The binder covered a patch of strands and adjoining loops on a cyclophilin-like domain-containing protein from Enterobacterales, where leucine and aromatic side chains lay among polar and charged ones.

Target sequence: MKYLLTSLLWVCAFASHADTTLRKDNVMKARMIINGQPFEVRIHDNPAAKSFVNMLPLQLEMTELNGNEKFAELPHRLPSSPVRPGTLHAGDLMLYGTQTLVLFYASFDSSYRYTPIGNVVNPGTLPAMGDTDKIEVEFSRQ

Starting minibinder, 66 residues: SNDMSEAALKLKRKMLMDNMPDDLREALEEGGGNLSPEARAKLADYMRQYADTERRIAEARRRAAQ

The two are predicted to dock like this:
Amino acid sequence: MKYLLTSLLWVCAFASHADTTLRKDNVMKARMIINGQPFEVRIHDNPAAKSFVNMLPLQLEMTELNGNEKFAELPHRLPSSPVRPGTLHAGDLMLYGTQTLVLFYASFDSSYRYTPIGNVVNPGTLPAMGDTDKIEVEFSRQ
Amino acid sequence: SNDMSEAALKLKRKMLMDNMPDDLREALEEGGGNLSPEARAKLADYMRQYADTERRIAEARRRAAQ
């Protein structure tokens, strides 16, 4: 009796999640322009990412860090929920702490914690950025 | 490049401070005077990275003060 009930609850939970993931929702997107070149950014469904979109449009000067990422301070703090992604990928857009926006343009393993914001669609089209200290980036709603 | 901006170096330092390895932190909290060889090596590497970043910040500030 107890084990039959437990098995049924697991099946129902799984089916409920499958239904939620199959629903057709509008994917939130943002436009990112790097030195005049446009990109599409897929925005995550979490409080920090929603708050980021709500502060758009933004014009940011992003500064090199470590030869694999650019960062800028946002005008306001966001509600962070840091996780360890394990591996960072080119095109990842992350929040470090509560106010530092980070754009990754290389893939590498990291033990650091970030709050996911979004990811660039077709990140292989990103320009080479490792030799430039600063880039001008505009974010806007799409 | 070895010529990181002061802003980038300060962020790197903050990231080092925020991201002390959990196993190192736990070892220091539980047995600070009796670290394993692995914990001592991790501590030495962590302190080396921090000291290098501090040195580079001081250099960047000297360049900016010209």

All structures and effects described here were computational predictions assessed at the interface, not measurements.

The binder's first helix made most of the contact, setting Ala8, Leu11 and Met15 against a surface formed by target Leu65, Phe71, Tyr96, Thr100 and Tyr112. Each variant was made from, and compared with, the best design so far, termed the reference.

## Variant 1

Lys12 to Phe and Asn19 to Met replaced binder residues that hydrogen-bonded to target Asn66 and Tyr96, respectively. The pair was predicted to hurt binding greatly. No reliable pose emerged, possibly because neither nonpolar side chain could supply the former hydrogen bond. The starting design remained the reference.

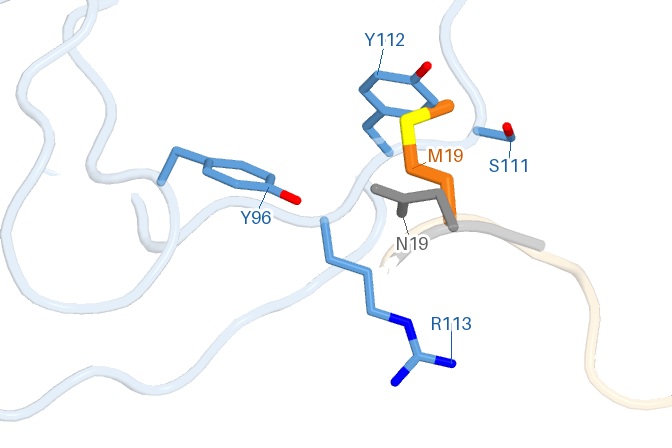
Asn19 to Met overlaid on the earlier pose, with the old side chain gray, the new one orange, and target Tyr96, Ser111, Tyr112 and Arg113 blue. Dashes in these pictures mark polar contacts in a single prediction; some don't hold up in repeat predictions, and the text doesn't count them.

## Variant 2

Ala7 to Gln changed a residue that grazed target Phe71, and Asp22 to Arg one that formed a salt bridge with target Arg84. After these substitutions, predicted affinity was about the same. Gln7 rested against Phe71, while Arg22 had no lasting partner. The gain and loss may have cancelled, or both may have been minor. Neither substitution was kept.

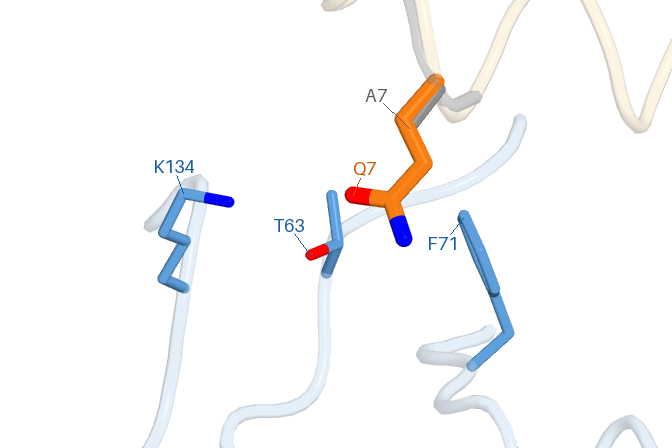
Ala7 to Gln beside target Thr63, Phe71 and Lys134.

## Variant 3

Ala7 to Glu, Leu11 to Gln and Lys12 to Leu were combined. Ala7 had grazed target Phe71, Leu11 had nestled among target Leu65, Phe71, Tyr96 and Thr100, and Lys12 had bonded to target Asn66. The set made modelled binding far weaker and was dropped. The pose was uncertain, plausibly because a polar amide faced a hydrophobic patch and the lysine's amine was gone.

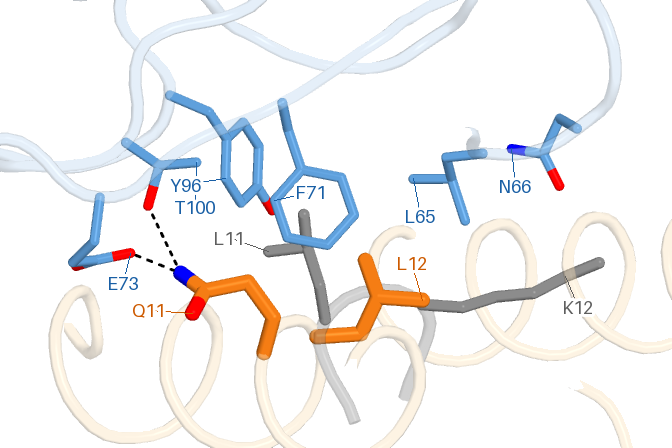
Leu11 to Gln and Lys12 to Leu near target Leu65, Asn66, Phe71 and Tyr96.

## Variant 4

Ala7 to Leu and Leu16 to Met altered marginal contacts with target Phe71 and Tyr112, while Asp18 to Met replaced a hydrogen-bond partner of target Tyr96. The main finding was a greatly weakened predicted interaction, and the reference stood. No dependable pose was obtained. Loss of the Asp18 carboxylate was a possible cause, although it was not tested alone.

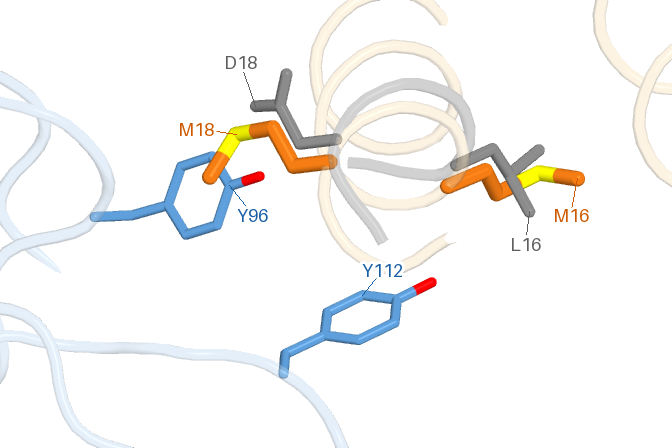
Asp18 to Met and Leu16 to Met overlaid on the earlier pose, with target Tyr96 and Tyr112.

## Variant 5

Next came Asp3 to Asn, at a loop position without a stable contact, and Ala8 to Gly, where the methyl group had rested on target Phe71. The pair was predicted to help binding and became the reference. Asn3 skimmed the target loop from Gly130 to Asp133, and Gly8 lay lightly against target Thr63, Glu64, Leu65 and Phe71. Binder Met4 gained packing against target Leu65, although Leu11 lost target Thr100 and Asp22 lost its salt bridge. Removing the methyl may have let the helix settle closer to the strand.

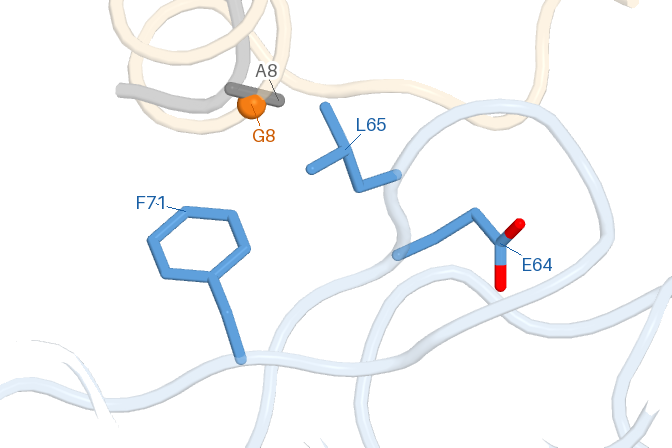
Ala8 to Gly beside target Glu64, Leu65 and Phe71.

## Variant 6

Met15 to Tyr and Asn19 to Phe replaced two residues that contacted target Tyr96 and Tyr112. After the change, computed affinity was far lower, and the variant was discarded. The binder could not be placed reliably. The added rings may have crowded the target tyrosines, and phenylalanine could not keep the hydrogen bond from Asn19 to Tyr96.

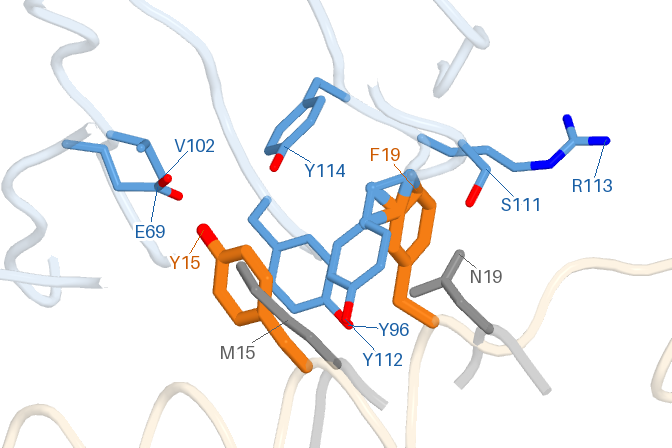
Asn19 to Phe and Met15 to Tyr near target Tyr96, Tyr112 and Tyr114.

## Variant 7

Gly8 to Tyr enlarged the residue facing target Thr63 to Leu65, and Met15 to Phe altered one lying against target Leu65, Tyr96 and Tyr112. Together they made predicted binding far weaker, and neither was retained. No clear pose emerged, perhaps because rigid rings did not fit at one or both sites.

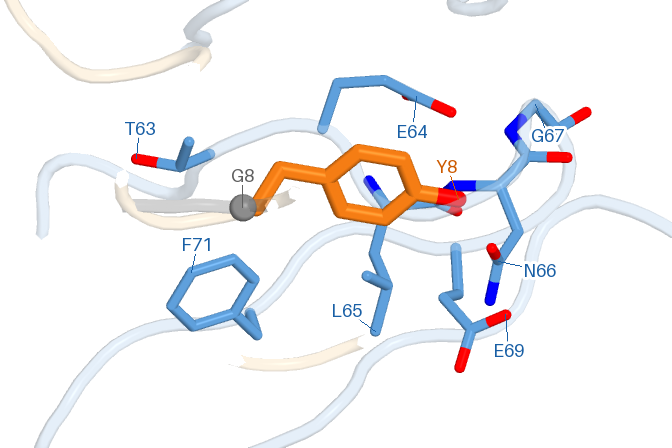
Gly8 to Tyr overlaid on the earlier pose, with target Thr63 to Gly67 and Phe71.

## Variant 8

Leu11 to Pro replaced the side chain touching target Leu65, Phe71 and Tyr96, and Asp18 to Ile removed a hydrogen-bond acceptor for Tyr96. The key result was a much weaker modelled interaction, leaving the reference unchanged. The pose was unresolved. Proline lacks the backbone amide hydrogen that a helix uses, so distortion may have compounded the loss of both side chains.

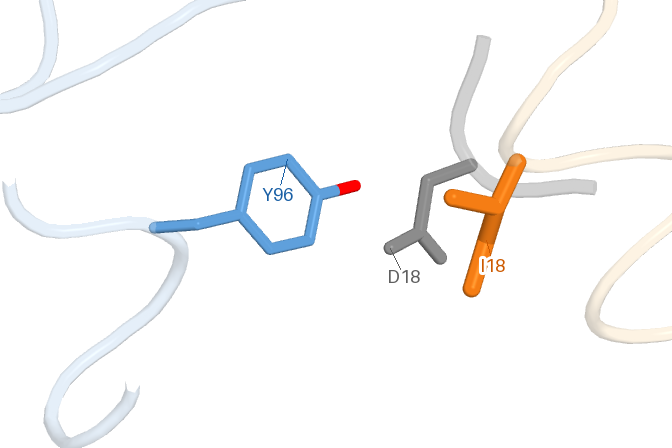
Asp18 to Ile overlaid on the earlier pose, with target Tyr96.

## Variant 9

This variant combined Gly8 to Asn, opposite target Glu64 and Leu65, with Asp18 to Pro, at the hydrogen bond to target Tyr96. It was predicted to hurt binding severely and was set aside. No trustworthy pose was found. Asparagine may have needed more room than the strand allowed, and proline may have disturbed the helix.

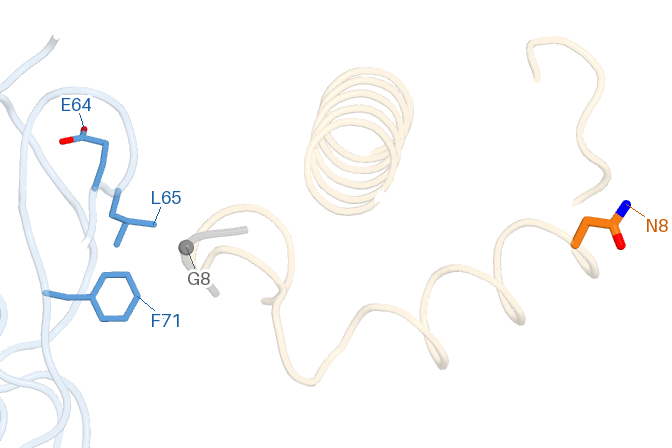
Gly8 to Asn overlaid on the earlier pose, with target Glu64, Leu65 and Phe71.

## Variant 10

Ser5 to Thr, Gly8 to Glu and Lys12 to Arg came together. Ser5 had brushed target Thr63 and Asp133, Gly8 had skimmed the target strand, and Lys12 had bonded to target Asn66. Afterwards, predicted affinity was far lower, and the reference was kept. The placement was uncertain. Since the other two substitutions were conservative, bulk and charge at position 8 seemed the likeliest cause.

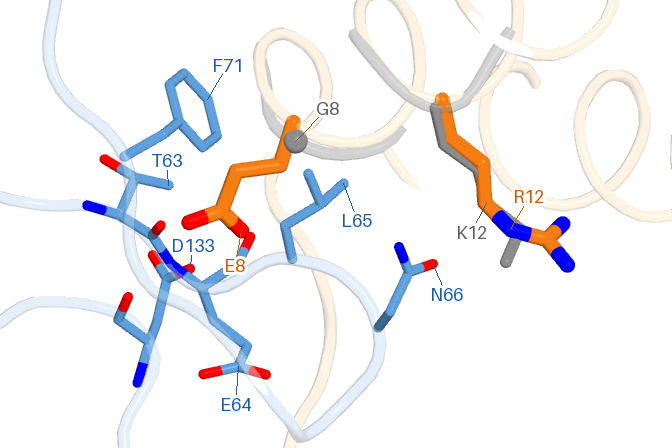
Lys12 to Arg and Gly8 to Glu overlaid on the earlier pose, with target Glu64, Leu65, Asn66 and Phe71.

## Variant 11

Asn3 to Asp and Gly8 to Ala restored starting residues at light contacts with the target's Gly130 loop and Leu65 strand, while Ala41 to Lys changed a third-helix residue with no lasting contact. The set made computed binding weaker and was not adopted. Ala8 again pressed on target Phe71, Asp3 and Lys41 had no stable partners, and binder Met4 lost its packing against Leu65. This was consistent with even a methyl group holding the binder's amino-terminal end away.

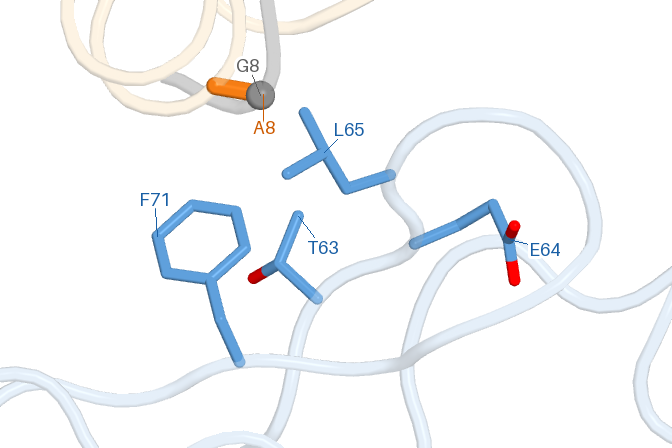
Gly8 to Ala beside target Thr63, Glu64, Leu65 and Phe71.

## Variant 12

Asn3 to Glu, Met4 to Gln and Leu11 to Met affected, in turn, contacts with the target's Gly130 loop, its stretch from Glu64 to Asn66, and its Leu65, Phe71 and Tyr96. The point to note was that the predicted interaction stayed about the same, so the reference stood. Glu3 had no stable contact, Gln4 lay against Leu65, and Met11 packed only against Phe71. Binder Met15 lost Leu65, but a new hydrogen bond from Ser5 to target Asp133 may have offset the reduced packing.

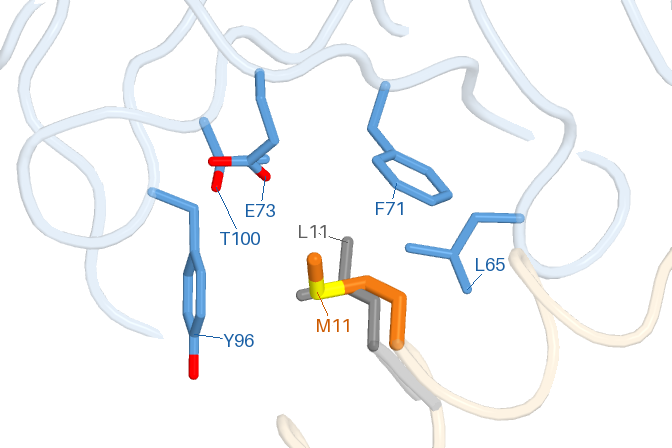
Leu11 to Met near target Leu65, Phe71 and Tyr96.

## Variant 13

Ala7 to Glu, at the edge of target Phe71, was paired with Leu11 to Phe, over target Leu65, Phe71 and Tyr96. The pair was predicted to help binding and was carried forward. Glu7 lay against target Thr63 and formed a salt bridge with target Lys134, while Phe11 kept the leucine's partners and added target Thr100. Binder Ser5 bonded to target Asp133, and Lys12 gained contact with Leu65 as Met15 lost it. Charge pairing and fuller hydrophobic coverage could each have contributed.

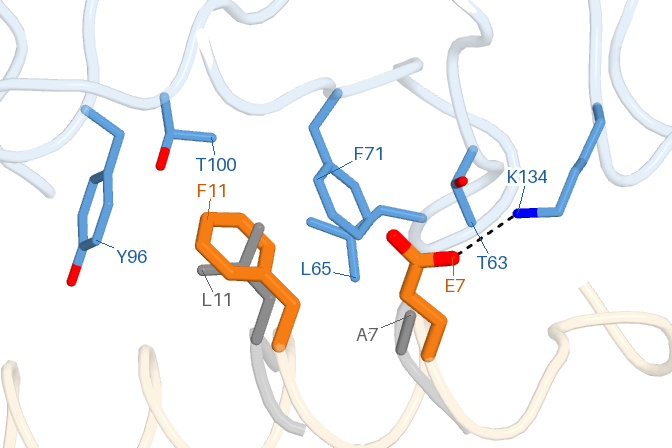
Leu11 to Phe and Ala7 to Glu with target Thr63, Leu65, Phe71, Tyr96, Thr100 and Lys134.

## Variant 14

Met4 to Trp, Glu7 to Gln and Asp18 to Gly followed. Met4 had rested on target Glu64 and Leu65, Glu7 had paired with target Lys134, and Asp18 had bonded to target Tyr96. After these substitutions, modelled affinity was far lower, and none was kept. No reliable pose remained. The loss of both carboxylates, the bulky indole or a helix loosened by glycine could have been responsible.

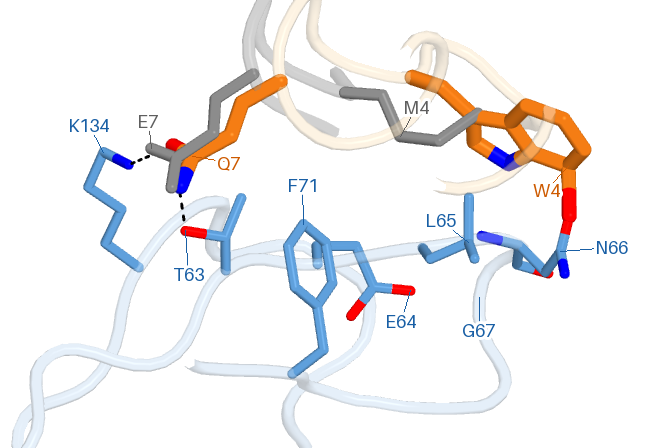
Glu7 to Gln and Met4 to Trp near target Thr63, Glu64, Leu65 and Lys134.

## Variant 15

Glu7 to Ser, Gly8 to Tyr and Phe11 to Asn replaced the partner of target Lys134, the residue skimming the target strand, and the ring covering target Leu65 and Phe71. They made predicted binding far weaker and were rejected. The binder adopted a different pose, with Ser7 grazing target Tyr96 and Asn11 hydrogen-bonding to it. Tyr8 bonded to target Glu69 and Tyr114 and lay among target Phe71, Tyr96, Thr100 and Val102. These contacts apparently did not compensate for the original arrangement.

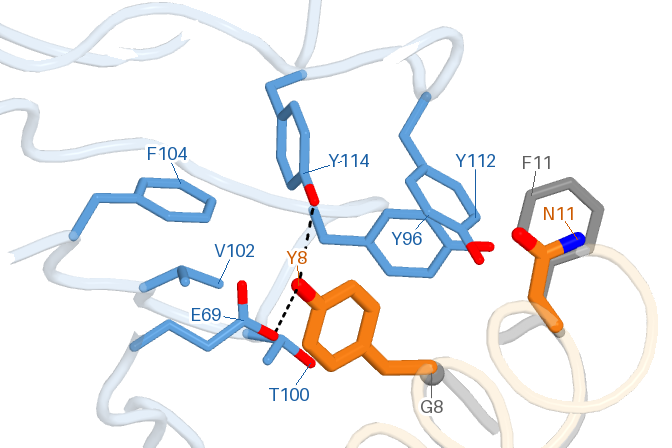
Gly8 to Tyr and Phe11 to Asn, with the old binder overlaid on the new pose, near target Glu69, Tyr96 and Tyr114.

## Variant 16

Gly8 to Leu added a side chain opposite target Thr63 to Leu65, and Lys12 to Leu replaced one that touched Leu65 and bonded to target Asn66. The main finding was a greatly weakened computed interaction, and the reference held. No pose could be assigned with confidence. Added hydrophobicity probably could not make up for crowding or for the missing hydrogen bond.

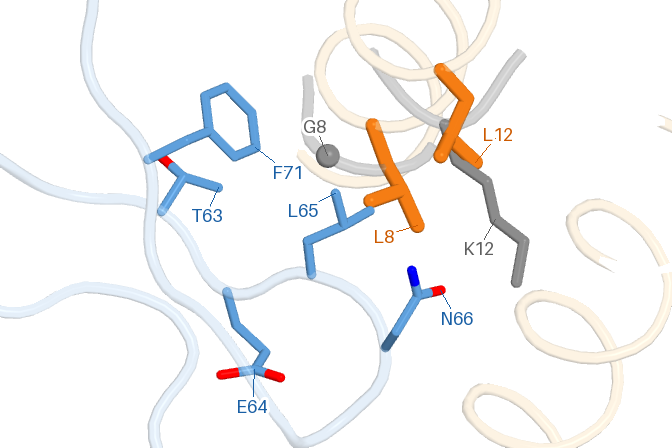
Lys12 to Leu and Gly8 to Leu near target Leu65, Asn66 and Phe71.

## Variant 17

Gly8 to Val, facing the same target strand, was combined with Asn19 to Ile, at a hydrogen bond to target Tyr96. The pair was predicted to hurt binding greatly and was dropped. The pose shifted, with Val8 against target Phe71 and Ile19 against target Ser111 and Tyr112. Binder Asp22 gained a salt bridge to target Arg113, as did Asp23 and Glu26 to target Arg84, but Met4 lost its packing and Ser5 its bond to target Asp133. Valine may have levered the amino-terminal end away, at a cost the salt bridges did not repay.

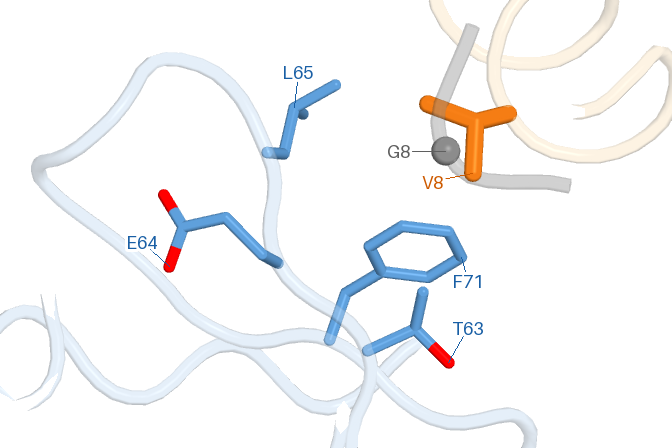
Gly8 to Val beside target Thr63, Glu64, Leu65 and Phe71.

## Variant 18

Phe11 to Leu, Met15 to Gln and Leu43 to Ile were combined. Phe11 had covered target Leu65, Phe71, Tyr96 and Thr100, Met15 had lain against target Tyr96 and Tyr112, and Leu43, in the third helix, had no stable contact. After the change, predicted affinity was higher, and the variant became the reference. Leu11 kept all but Thr100, Gln15 retained both tyrosines, and Ile43 remained without a partner. Binder Glu7 gained packing against Phe71, while Asn19 lost its bond to Tyr96. Glutamine may have suited the partly polar tyrosines, but the contacts did not clearly explain the gain.

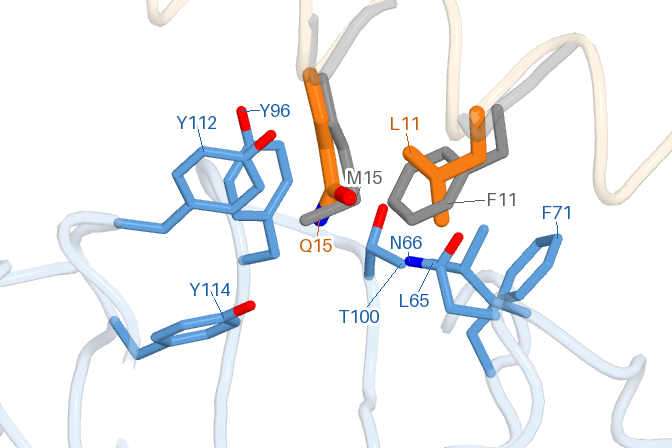
Phe11 to Leu and Met15 to Gln near target Leu65, Phe71, Tyr96 and Tyr112.

## The resulting design

Variant 18 was the best design overall, with a confidently modelled interface and far better predicted binding than the start. It carried Asp3 to Asn, Ala7 to Glu, Ala8 to Gly, Met15 to Gln and Leu43 to Ile.

Final sequence: SNNMSEEGLKLKRKQLMDNMPDDLREALEEGGGNLSPEARAKIADYMRQYADTERRIAEARRRAAQ

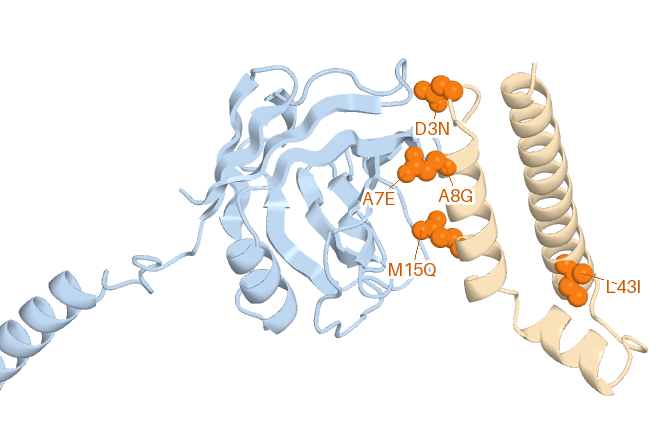
The final complex, with the target pale blue, the binder pale orange and side chains that differ from the start as orange spheres.

The predictions favored a helix with glycine at position 8, facing the target strand, and a hydrophobic residue at position 11, over target Leu65, Phe71 and Tyr96. Leucine and phenylalanine both served there, and methionine was tolerated. Polar binder residues surrounded this core: Glu7 paired with target Lys134 and bonded to target Thr63, while Asn3, Ser5, Lys12 and Asp18 hydrogen-bonded to the target's Gly130 backbone, Asp133, Asn66 and Tyr96, respectively. Flexible methionine or glutamine suited position 4, against Leu65, and position 15, against the target tyrosines, with Asn19 resting on target Tyr112.

The predictions disfavored variants with larger residues at position 8, polar amides at 11, aromatic rings at 15, proline in the first helix, or loss of the polar side chains at 12, 18 and 19. Because substitutions always came in groups, each of these preferences remained an inference.